Side-chain changes in a nanobody directed at a DUF7768 domain-containing protein

An arginine projecting from a helix, among acidic and aliphatic neighbours, was the most distinctive residue of the site studied on this DUF7768 domain-containing protein from Eubacteriales. Binding was never measured; every structure and outcome described here was computed.

Target sequence: MIYICSPYAGNTEDNTAFARQACGYAIRQGAVPLAPHLLYPQILNDSVPEEREIGIRLGLDILERCEELWICGDRMSAGMKRETAYAKARGIPVRRIPVCEIMGNQTVQELGKGIREGLETSQSHQKNVQLGM

Starting nanobody: QVQLVESGGGLVQAGGSLRLSCAASGSTISSYDMGWYRQAPGKQRELVAVIYANIVIDYADSVEGRSTISSDNAKNTVYLQLSSLKPEDTAVYYCNAGDAKSLNYLGRKHYWGQGTQVTVSS

The two are predicted to dock like this:
Amino acid sequence: MIYICSPYAGNTEDNTAFARQACGYAIRQGAVPLAPHLLYPQILNDSVPEEREIGIRLGLDILERCEELWICGDRMSAGMKRETAYAKARGIPVRRIPVCEIMGNQTVQELGKGIREGLETSQSHQKNVQLGM
Amino acid sequence: QVQLVESGGGLVQAGGSLRLSCAASGSTISSYDMGWYRQAPGKQRELVAVIYANIVIDYADSVEGRSTISSDNAKNTVYLQLSSLKPEDTAVYYCNAGDAKSLNYLGRKHYWGQGTQVTVSS
Repeated sequence: MIYICSPYAGNTEDNTAFARQACGYAIRQGAVPLAPHLLYPQILNDSVPEEREIGIRLGLDILERCEELWICGDRMSAGMKRETAYAKARGIPVRRIPVCEIMGNQTVQELGKGIREGLETSQSHQKNVQLGM
Repeated sequence: QVQLVESGGGLVQAGGSLRLSCAASGSTISSYDMGWYRQAPGKQRELVAVIYANIVIDYADSVEGRSTISSDNAKNTVYLQLSSLKPEDTAVYYCNAGDAKSLNYLGRKHYWGQGTQVTVSS
């Protein structure tokens, strides 16, 4: 399993869409992606201190079980820095995947089309899903 | 069961610094998510800083860049360094040990010290 490390806070709609693209990239590389910030913000409210603590612990417990952490994109958020620090301290390999590989200059059209078809199928079953961390 | 004793509070001028200490006994701090909270008169207790799994640090926005939480496992002690202190930092500061295992079951146990007073004069 590969831990998908990407931004969430701030522009959550754009960041969530990017996280889906990063998961799509990982699938095409033959990896099993896991992105907690696509799930737990639907369940936990980061503005409630106890729920923020639970969310941080859940993310770290998942990361501990991953084979690698992939830093997806060119930006490092505070949450991404915490996750990366944990991975390095635990000896979990860290790899950076730049935006151009996730969006794919050599496969931009094919990647976008394939991911869009997959995401449209998933989105038709997941109306109004809010994803965050 | 862990017992926590805070120290290092006191009266300090605005812009000053303090180092708070939390000595733990009865259990090793590495078994807990160790943190600092504060409560001003008439207000709810609020998070200041927490170390999760001895590695990951989270700070409240109000103290980001002005505080450093650290631990010394050999001394079984957690520290909070506060700098650039403001009158609104005046509060009783509490050390907390959160049972890391209880997070997986909802309703985690917290162990509290008795607190140390920090007063920042203008």

Residues were numbered sequentially along each chain, not by an antibody scheme. In the starting model, salt bridges joined binder Asp33 (CDR1) to that arginine, target Arg57, binder Asp58 (CDR2) to target Arg52 and Arg82, and binder Arg108 (CDR3) to target Glu53. The binder's Tyr52, Ile55 and Val56, all in CDR2, lay against the helices. Each trial was compared with the best design up to that point, termed the parent sequence.

Trial 1. The D33E/V56W/N104R mutant looked like a step backward in predicted binding. It could not be placed reliably, so its contacts were unknown. Binder Val56 had rested against target Leu60, Arg82 and Tyr86, where tryptophan may have been too bulky, and glutamate lengthened the acid paired with target Arg57. Binder Asn104, in CDR3, had made no lasting contact.

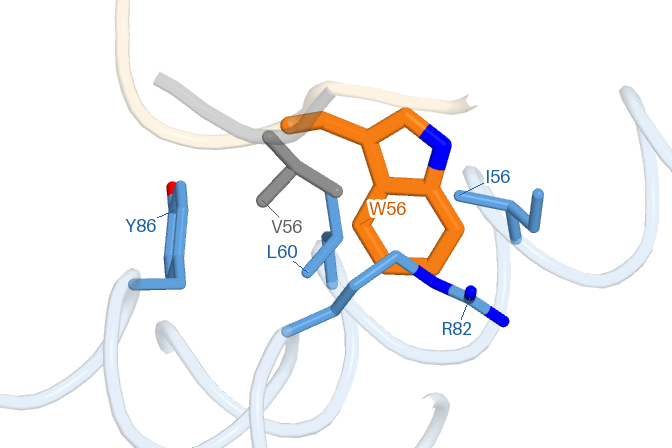
V56W, with the variant laid onto the parent's pose, showing the old side chain in gray, the new one in orange and target Ile56, Leu60, Arg82 and Tyr86 in blue. Throughout, dashed lines are the polar contacts of just the one model drawn; a bond that most other predictions lack is treated as absent in the text.

Trial 2. Once D33N/Y52W/I57V was made, the modelled interaction was undermined, and no dependable pose emerged. Asparagine removed the charge facing target Arg57, while tryptophan enlarged a ring that had lain on target Glu53 and Ile56. Either seemed a likelier cause than the shortening of binder Ile57, which had only grazed target Arg82.

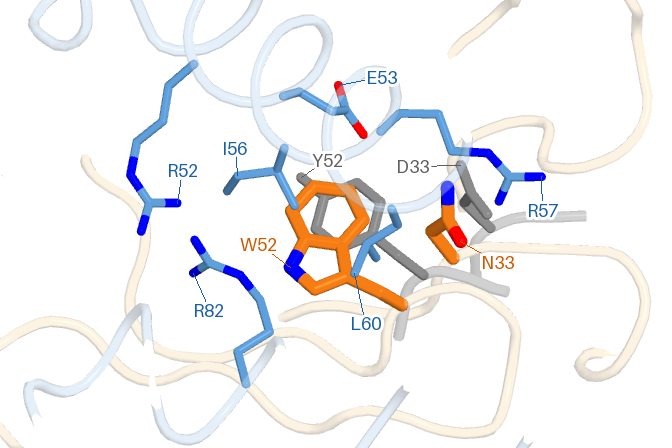
Y52W and D33N beside target Glu53, Ile56, Arg57 and Leu60.

Trial 3. Given Y52F/V56A, the binder was predicted to bind better, and this became the parent sequence. Binder Phe52 kept the tyrosine's contacts with target Glu53 and Ile56 and added Arg57 and Leu60, perhaps because a ring without a hydroxyl settled more easily among their aliphatic portions. Binder Ala56 still met target Leu60 and Arg82 but no longer Tyr86, and binder Arg108 lost its bridge to target Glu53. The effects of the two changes could not be separated.

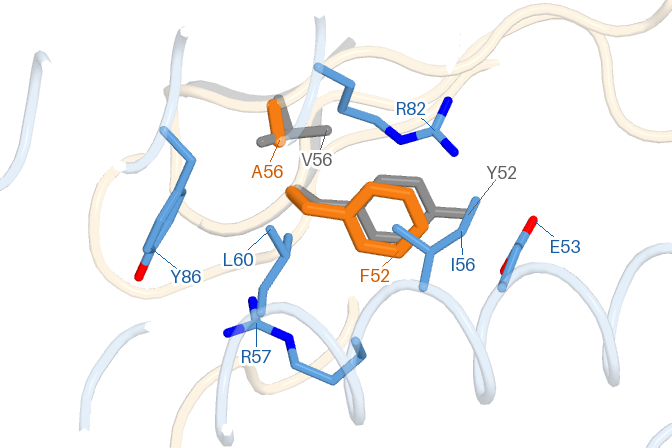
Y52F and V56A with target Glu53, Ile56, Arg57, Leu60, Arg82 and Tyr86.

Trial 4. The D33E/F52S/D58S variant was computed to engage the target far less strongly than the parent sequence did. Its position was uncertain, but serine could hardly have replaced either the broad packing of binder Phe52 or the charge that binder Asp58 offered to target Arg52 and Arg82. The longer acid opposite target Arg57 may have added to the cost.

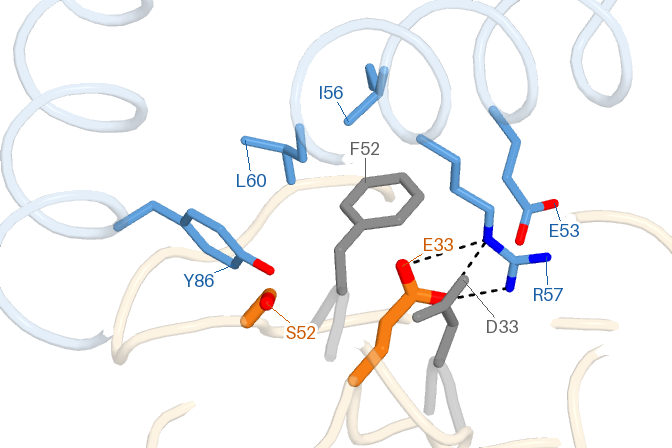
F52S and D33E near target Glu53, Ile56, Arg57 and Leu60.

Trial 5. The D33Y/A53K/R108G mutant looked like a large step backward in the prediction, which gave no trustworthy complex. All three binder positions had lain near target Arg57. Removing binder Arg108 took away a like charge, but the other changes deleted the arginine's acidic partner and put a new positive charge beside it, probably a poor exchange.

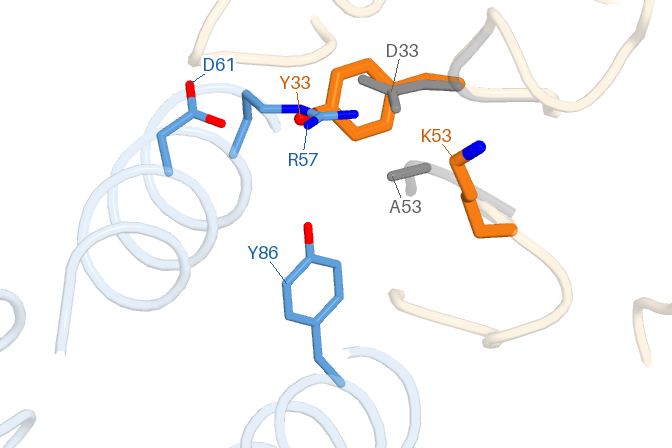
D33Y and A53K, laid onto the parent's pose, with target Arg57, Asp61 and Tyr86.

Trial 6. With I55V/D58G in place, the predicted interaction was severely undermined and its geometry unresolved. Valine shortened a side chain that had leaned on target Tyr86, Ala89 and Arg90. Glycine removed the carboxylate bridging target Arg52 and Arg82, chemically the more drastic of the two changes.

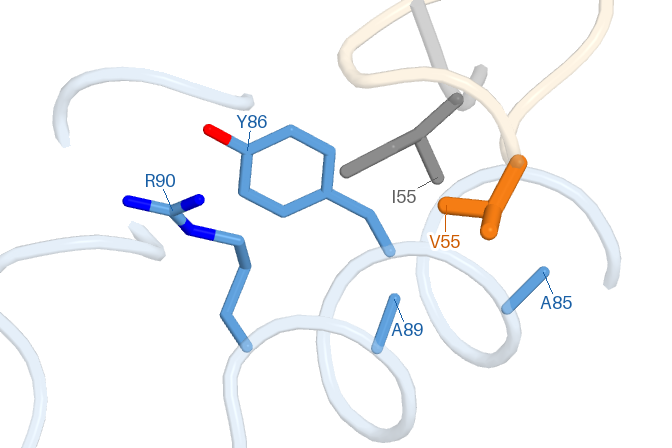
I55V beside target Ala85, Tyr86, Ala89 and Arg90.

Trial 7. When given A53S/A100V, the binder was expected to bind better, and both changes were carried forward. Each alanine had merely brushed target Arg57; now binder Ser53 hydrogen-bonded to it and Val100, in CDR3, packed against it. The pair plausibly suited arginine's combination of a polar tip and a hydrocarbon stem. Binder Val50 and Leu103 also gained contact with target Glu53 and Ile54, respectively, and binder Arg108 recovered its bridge to target Glu53.

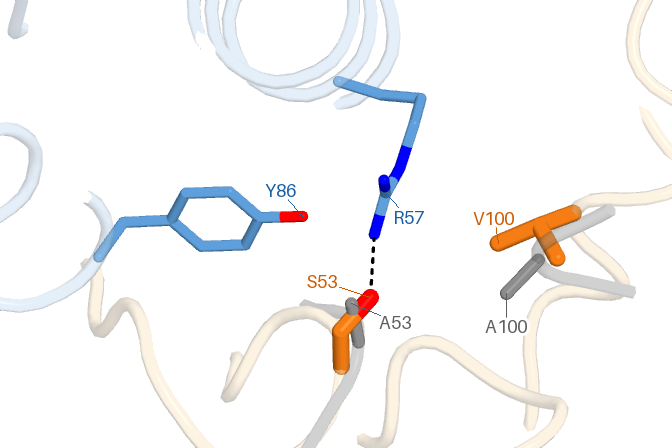
A53S and A100V with target Arg57 and Tyr86.

Trial 8. The S53Y/A56T variant engaged the target far less strongly in the model and had no well-defined pose. Tyrosine was probably too large to reproduce the serine's hydrogen bond to target Arg57. Threonine brought a hydroxyl to a largely nonpolar patch, where binder Ala56 in this parent sequence had touched target Leu60, Arg82 and Tyr86.

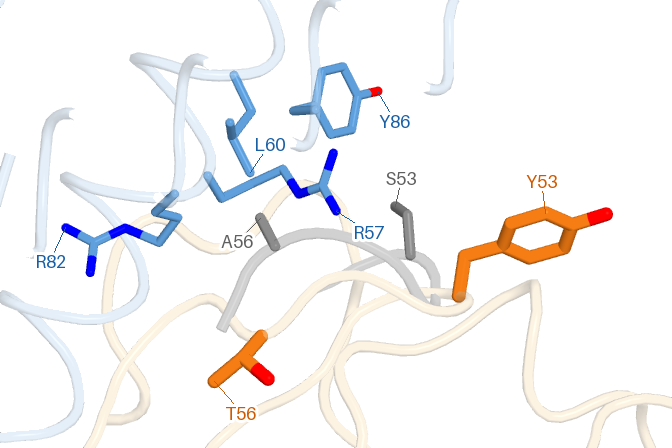
A56T and S53Y, laid onto the parent's pose, with target Arg57, Leu60, Arg82 and Tyr86.

Trial 9. The F52W/L103W mutant looked like a major setback for predicted binding. Binder Trp52 reached target Arg82 but left Arg57, while Trp103 exchanged target Ile54 for Arg57 and Leu58. New contacts appeared, including a hydrogen bond from binder His110 to target Glu53. However, binder Asp58 lost its bridge to target Arg52, and binder Val50 and Ala56 parted from target Glu53 and Leu60, respectively, suggesting that the larger rings displaced their neighbours.

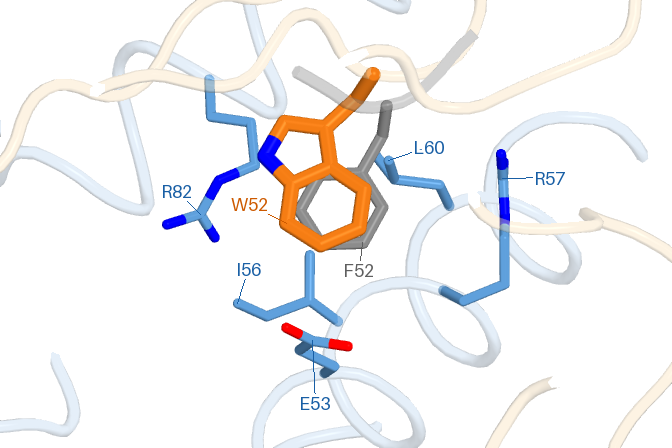
F52W among target Glu53, Ile56, Arg57, Leu60 and Arg82.

Trial 10. Once D33L/D58F was made, the computed interaction was greatly weakened, with no reliable placement. Both acids had become hydrophobic residues, which presumably left target Arg57, Arg52 and Arg82 without their countercharges.

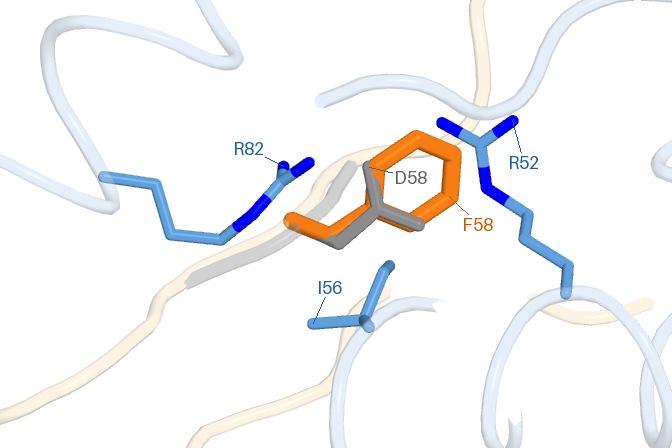
D58F, laid onto the parent's pose, with target Arg52, Ile56 and Arg82.

Trial 11. Given G98L/G107E, the binder was predicted to bind better, and it became the parent sequence. Neither new CDR3 side chain touched the target consistently, although binder Gly107 had skimmed target Glu50 and Ile54. Elsewhere, binder Leu47 gained packing with target Glu53, binder Asp58 with target Arg52, and binder Leu103 with target Arg65 in place of Ile54. Binder Ala56 lost target Leu60, and binder Arg108 its bridge to target Glu53. No direct contact explained the gain; an altered loop shape was one possibility.

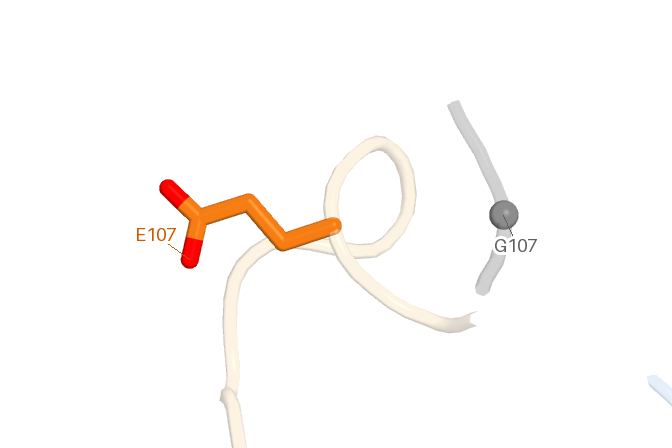
G107E, with the old binder laid onto the new pose and no target residue near enough to draw.

Trial 12. The S53N/R108H variant was modelled as engaging the target far less strongly than the parent sequence did. Binder Asn53 hydrogen-bonded to target Tyr86 instead of Arg57. Binder Arg108, though near the like charge of target Arg57, had formed a salt bridge with target Asp61, which histidine did not retain. These losses probably outweighed any relief of repulsion, and the recently gained packing against target Arg52 and Arg65 also disappeared.

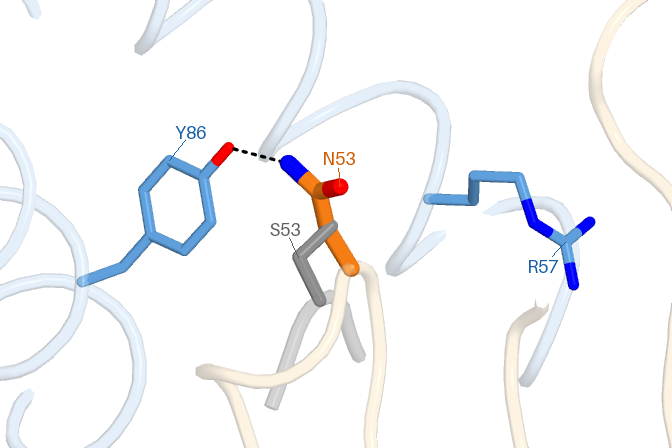
S53N with target Arg57 and Tyr86.

Trial 13. The S31T/A56V/L103R mutant looked like an improvement in predicted binding and was adopted as the parent sequence. Binder Ala56 had by then touched only target Arg82, whereas the restored valine also reached Leu60 and Tyr86, a plausible but unisolated source of the gain. Binder Arg103 gave up the leucine's contact with target Asp61 and stayed against Arg65 despite their like charges; binder position 31 remained off the interface. Binder Tyr59 added a backbone hydrogen bond to target Arg52, and binder Ala60 met target Pro49.

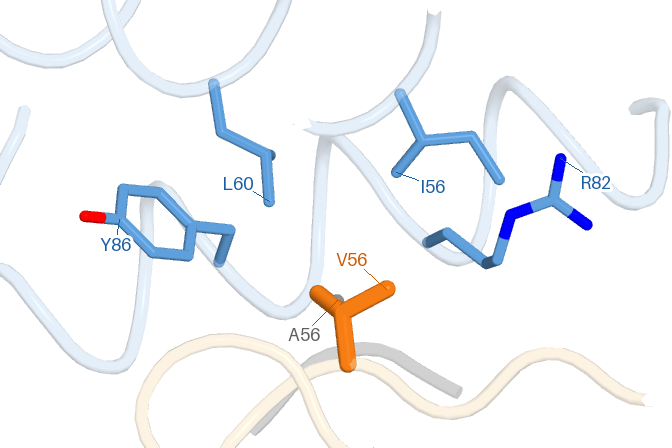
A56V beside target Ile56, Leu60, Arg82 and Tyr86.

Trial 14. After S30T/K101G was made, the predicted interaction was roughly preserved, and the parent sequence was retained. Neither binder position, in CDR1 and CDR3 respectively, held a stable contact before or after. Binder Val56 lost target Leu60 and binder Ala60 lost target Pro49, without evident cost.

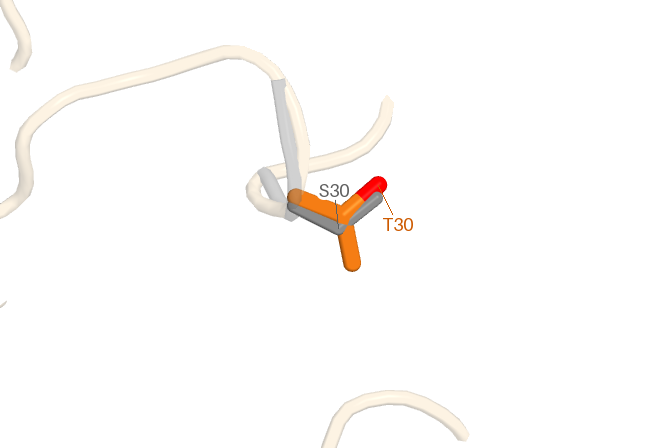
S30T, with no target residue near enough to draw.

Trial 15. When given D33E/I57Y, the binder was expected to bind far worse, and its orientation was left in doubt. Glutamate kept the charge but may have overshot target Arg57, while tyrosine added bulk where binder Ile57 had only just reached target Arg82.

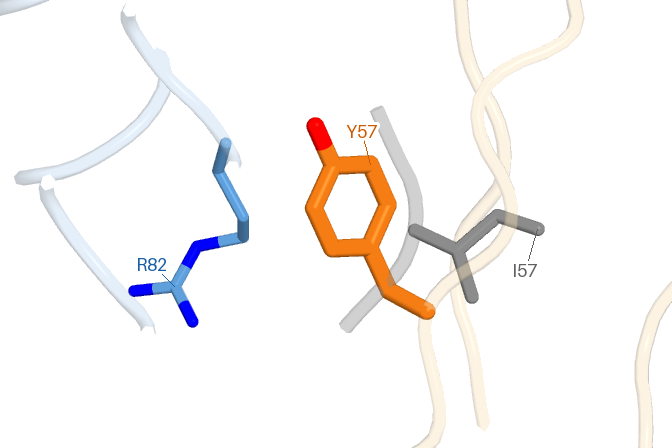
I57Y, laid onto the parent's pose, with target Arg82.

Trial 16. The D33N/D58N variant was computed to engage the target far less strongly, without a credible pose. The amides kept nearly the size and shape of the aspartates but lacked their charge. This pointed to the salt bridges with target Arg57, Arg52 and Arg82 as important, without showing which acid mattered more.

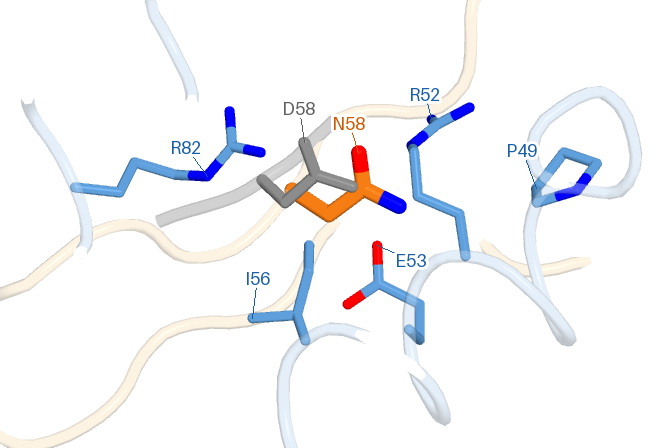
D58N, laid onto the parent's pose, near target Arg52, Ile56 and Arg82.

Trial 17. The I57Y/V100T/Y105Q mutant looked like a large step backward in modelled binding and could not be positioned with confidence. Glutamine removed a CDR3 ring that had rested on target Leu58 and hydrogen-bonded to Asp61, and threonine made the surface against target Arg57 more polar. Either could have contributed, as could the tyrosine introduced near target Arg82.

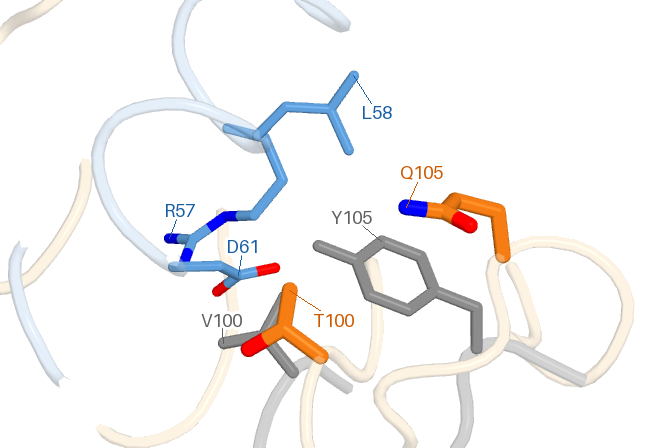
Y105Q and V100T, laid onto the parent's pose, with target Arg57, Leu58 and Asp61.

The best design overall came from trial 13. It carried S31T/Y52F/A53S/G98L/A100V/L103R/G107E, with position 56 returned to valine. Its interface was modelled with confidence, and it was predicted to bind far better than the starting nanobody.

Final sequence: QVQLVESGGGLVQAGGSLRLSCAASGSTISTYDMGWYRQAPGKQRELVAVIFSNIVIDYADSVEGRSTISSDNAKNTVYLQLSSLKPEDTAVYYCNALDVKSRNYLERKHYWGQGTQVTVSS

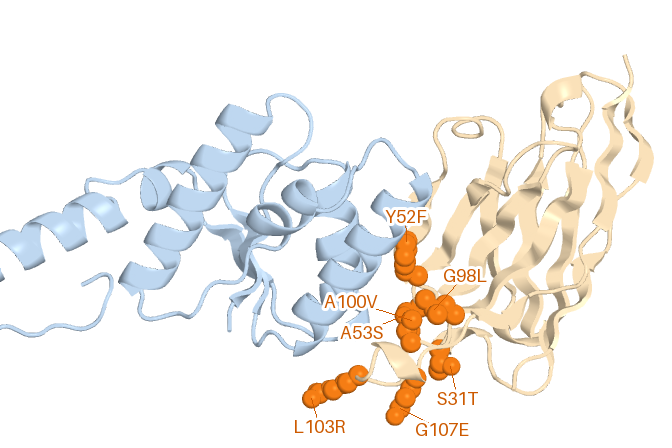
The final complex, with the target in pale blue, the binder in pale orange and side chains that differ from the start as orange spheres.

The predictions favored a binder that met the target's arginines with aspartates: binder Asp33 for target Arg57, and binder Asp58 for target Arg52 and Arg82. Around target Arg57, they also preferred a small hydrogen-bonding residue at binder position 53 together with valine at 100. Nonpolar packing came from binder Phe52 against target Ile56 and Leu60, and from the aliphatic binder residues Ile55 and Val56 around target Tyr86. In CDR3, the binder's Tyr105 and Arg108 supplied a hydrogen bond and a countercharge for target Asp61.

Because changes were always combined, these preferences remained inferences. Within that limit, the predictions favored avoiding any neutralization or lengthening of the two aspartates, tryptophan or serine at binder position 52, residues larger than serine at 53, and bulky or polar side chains at 56.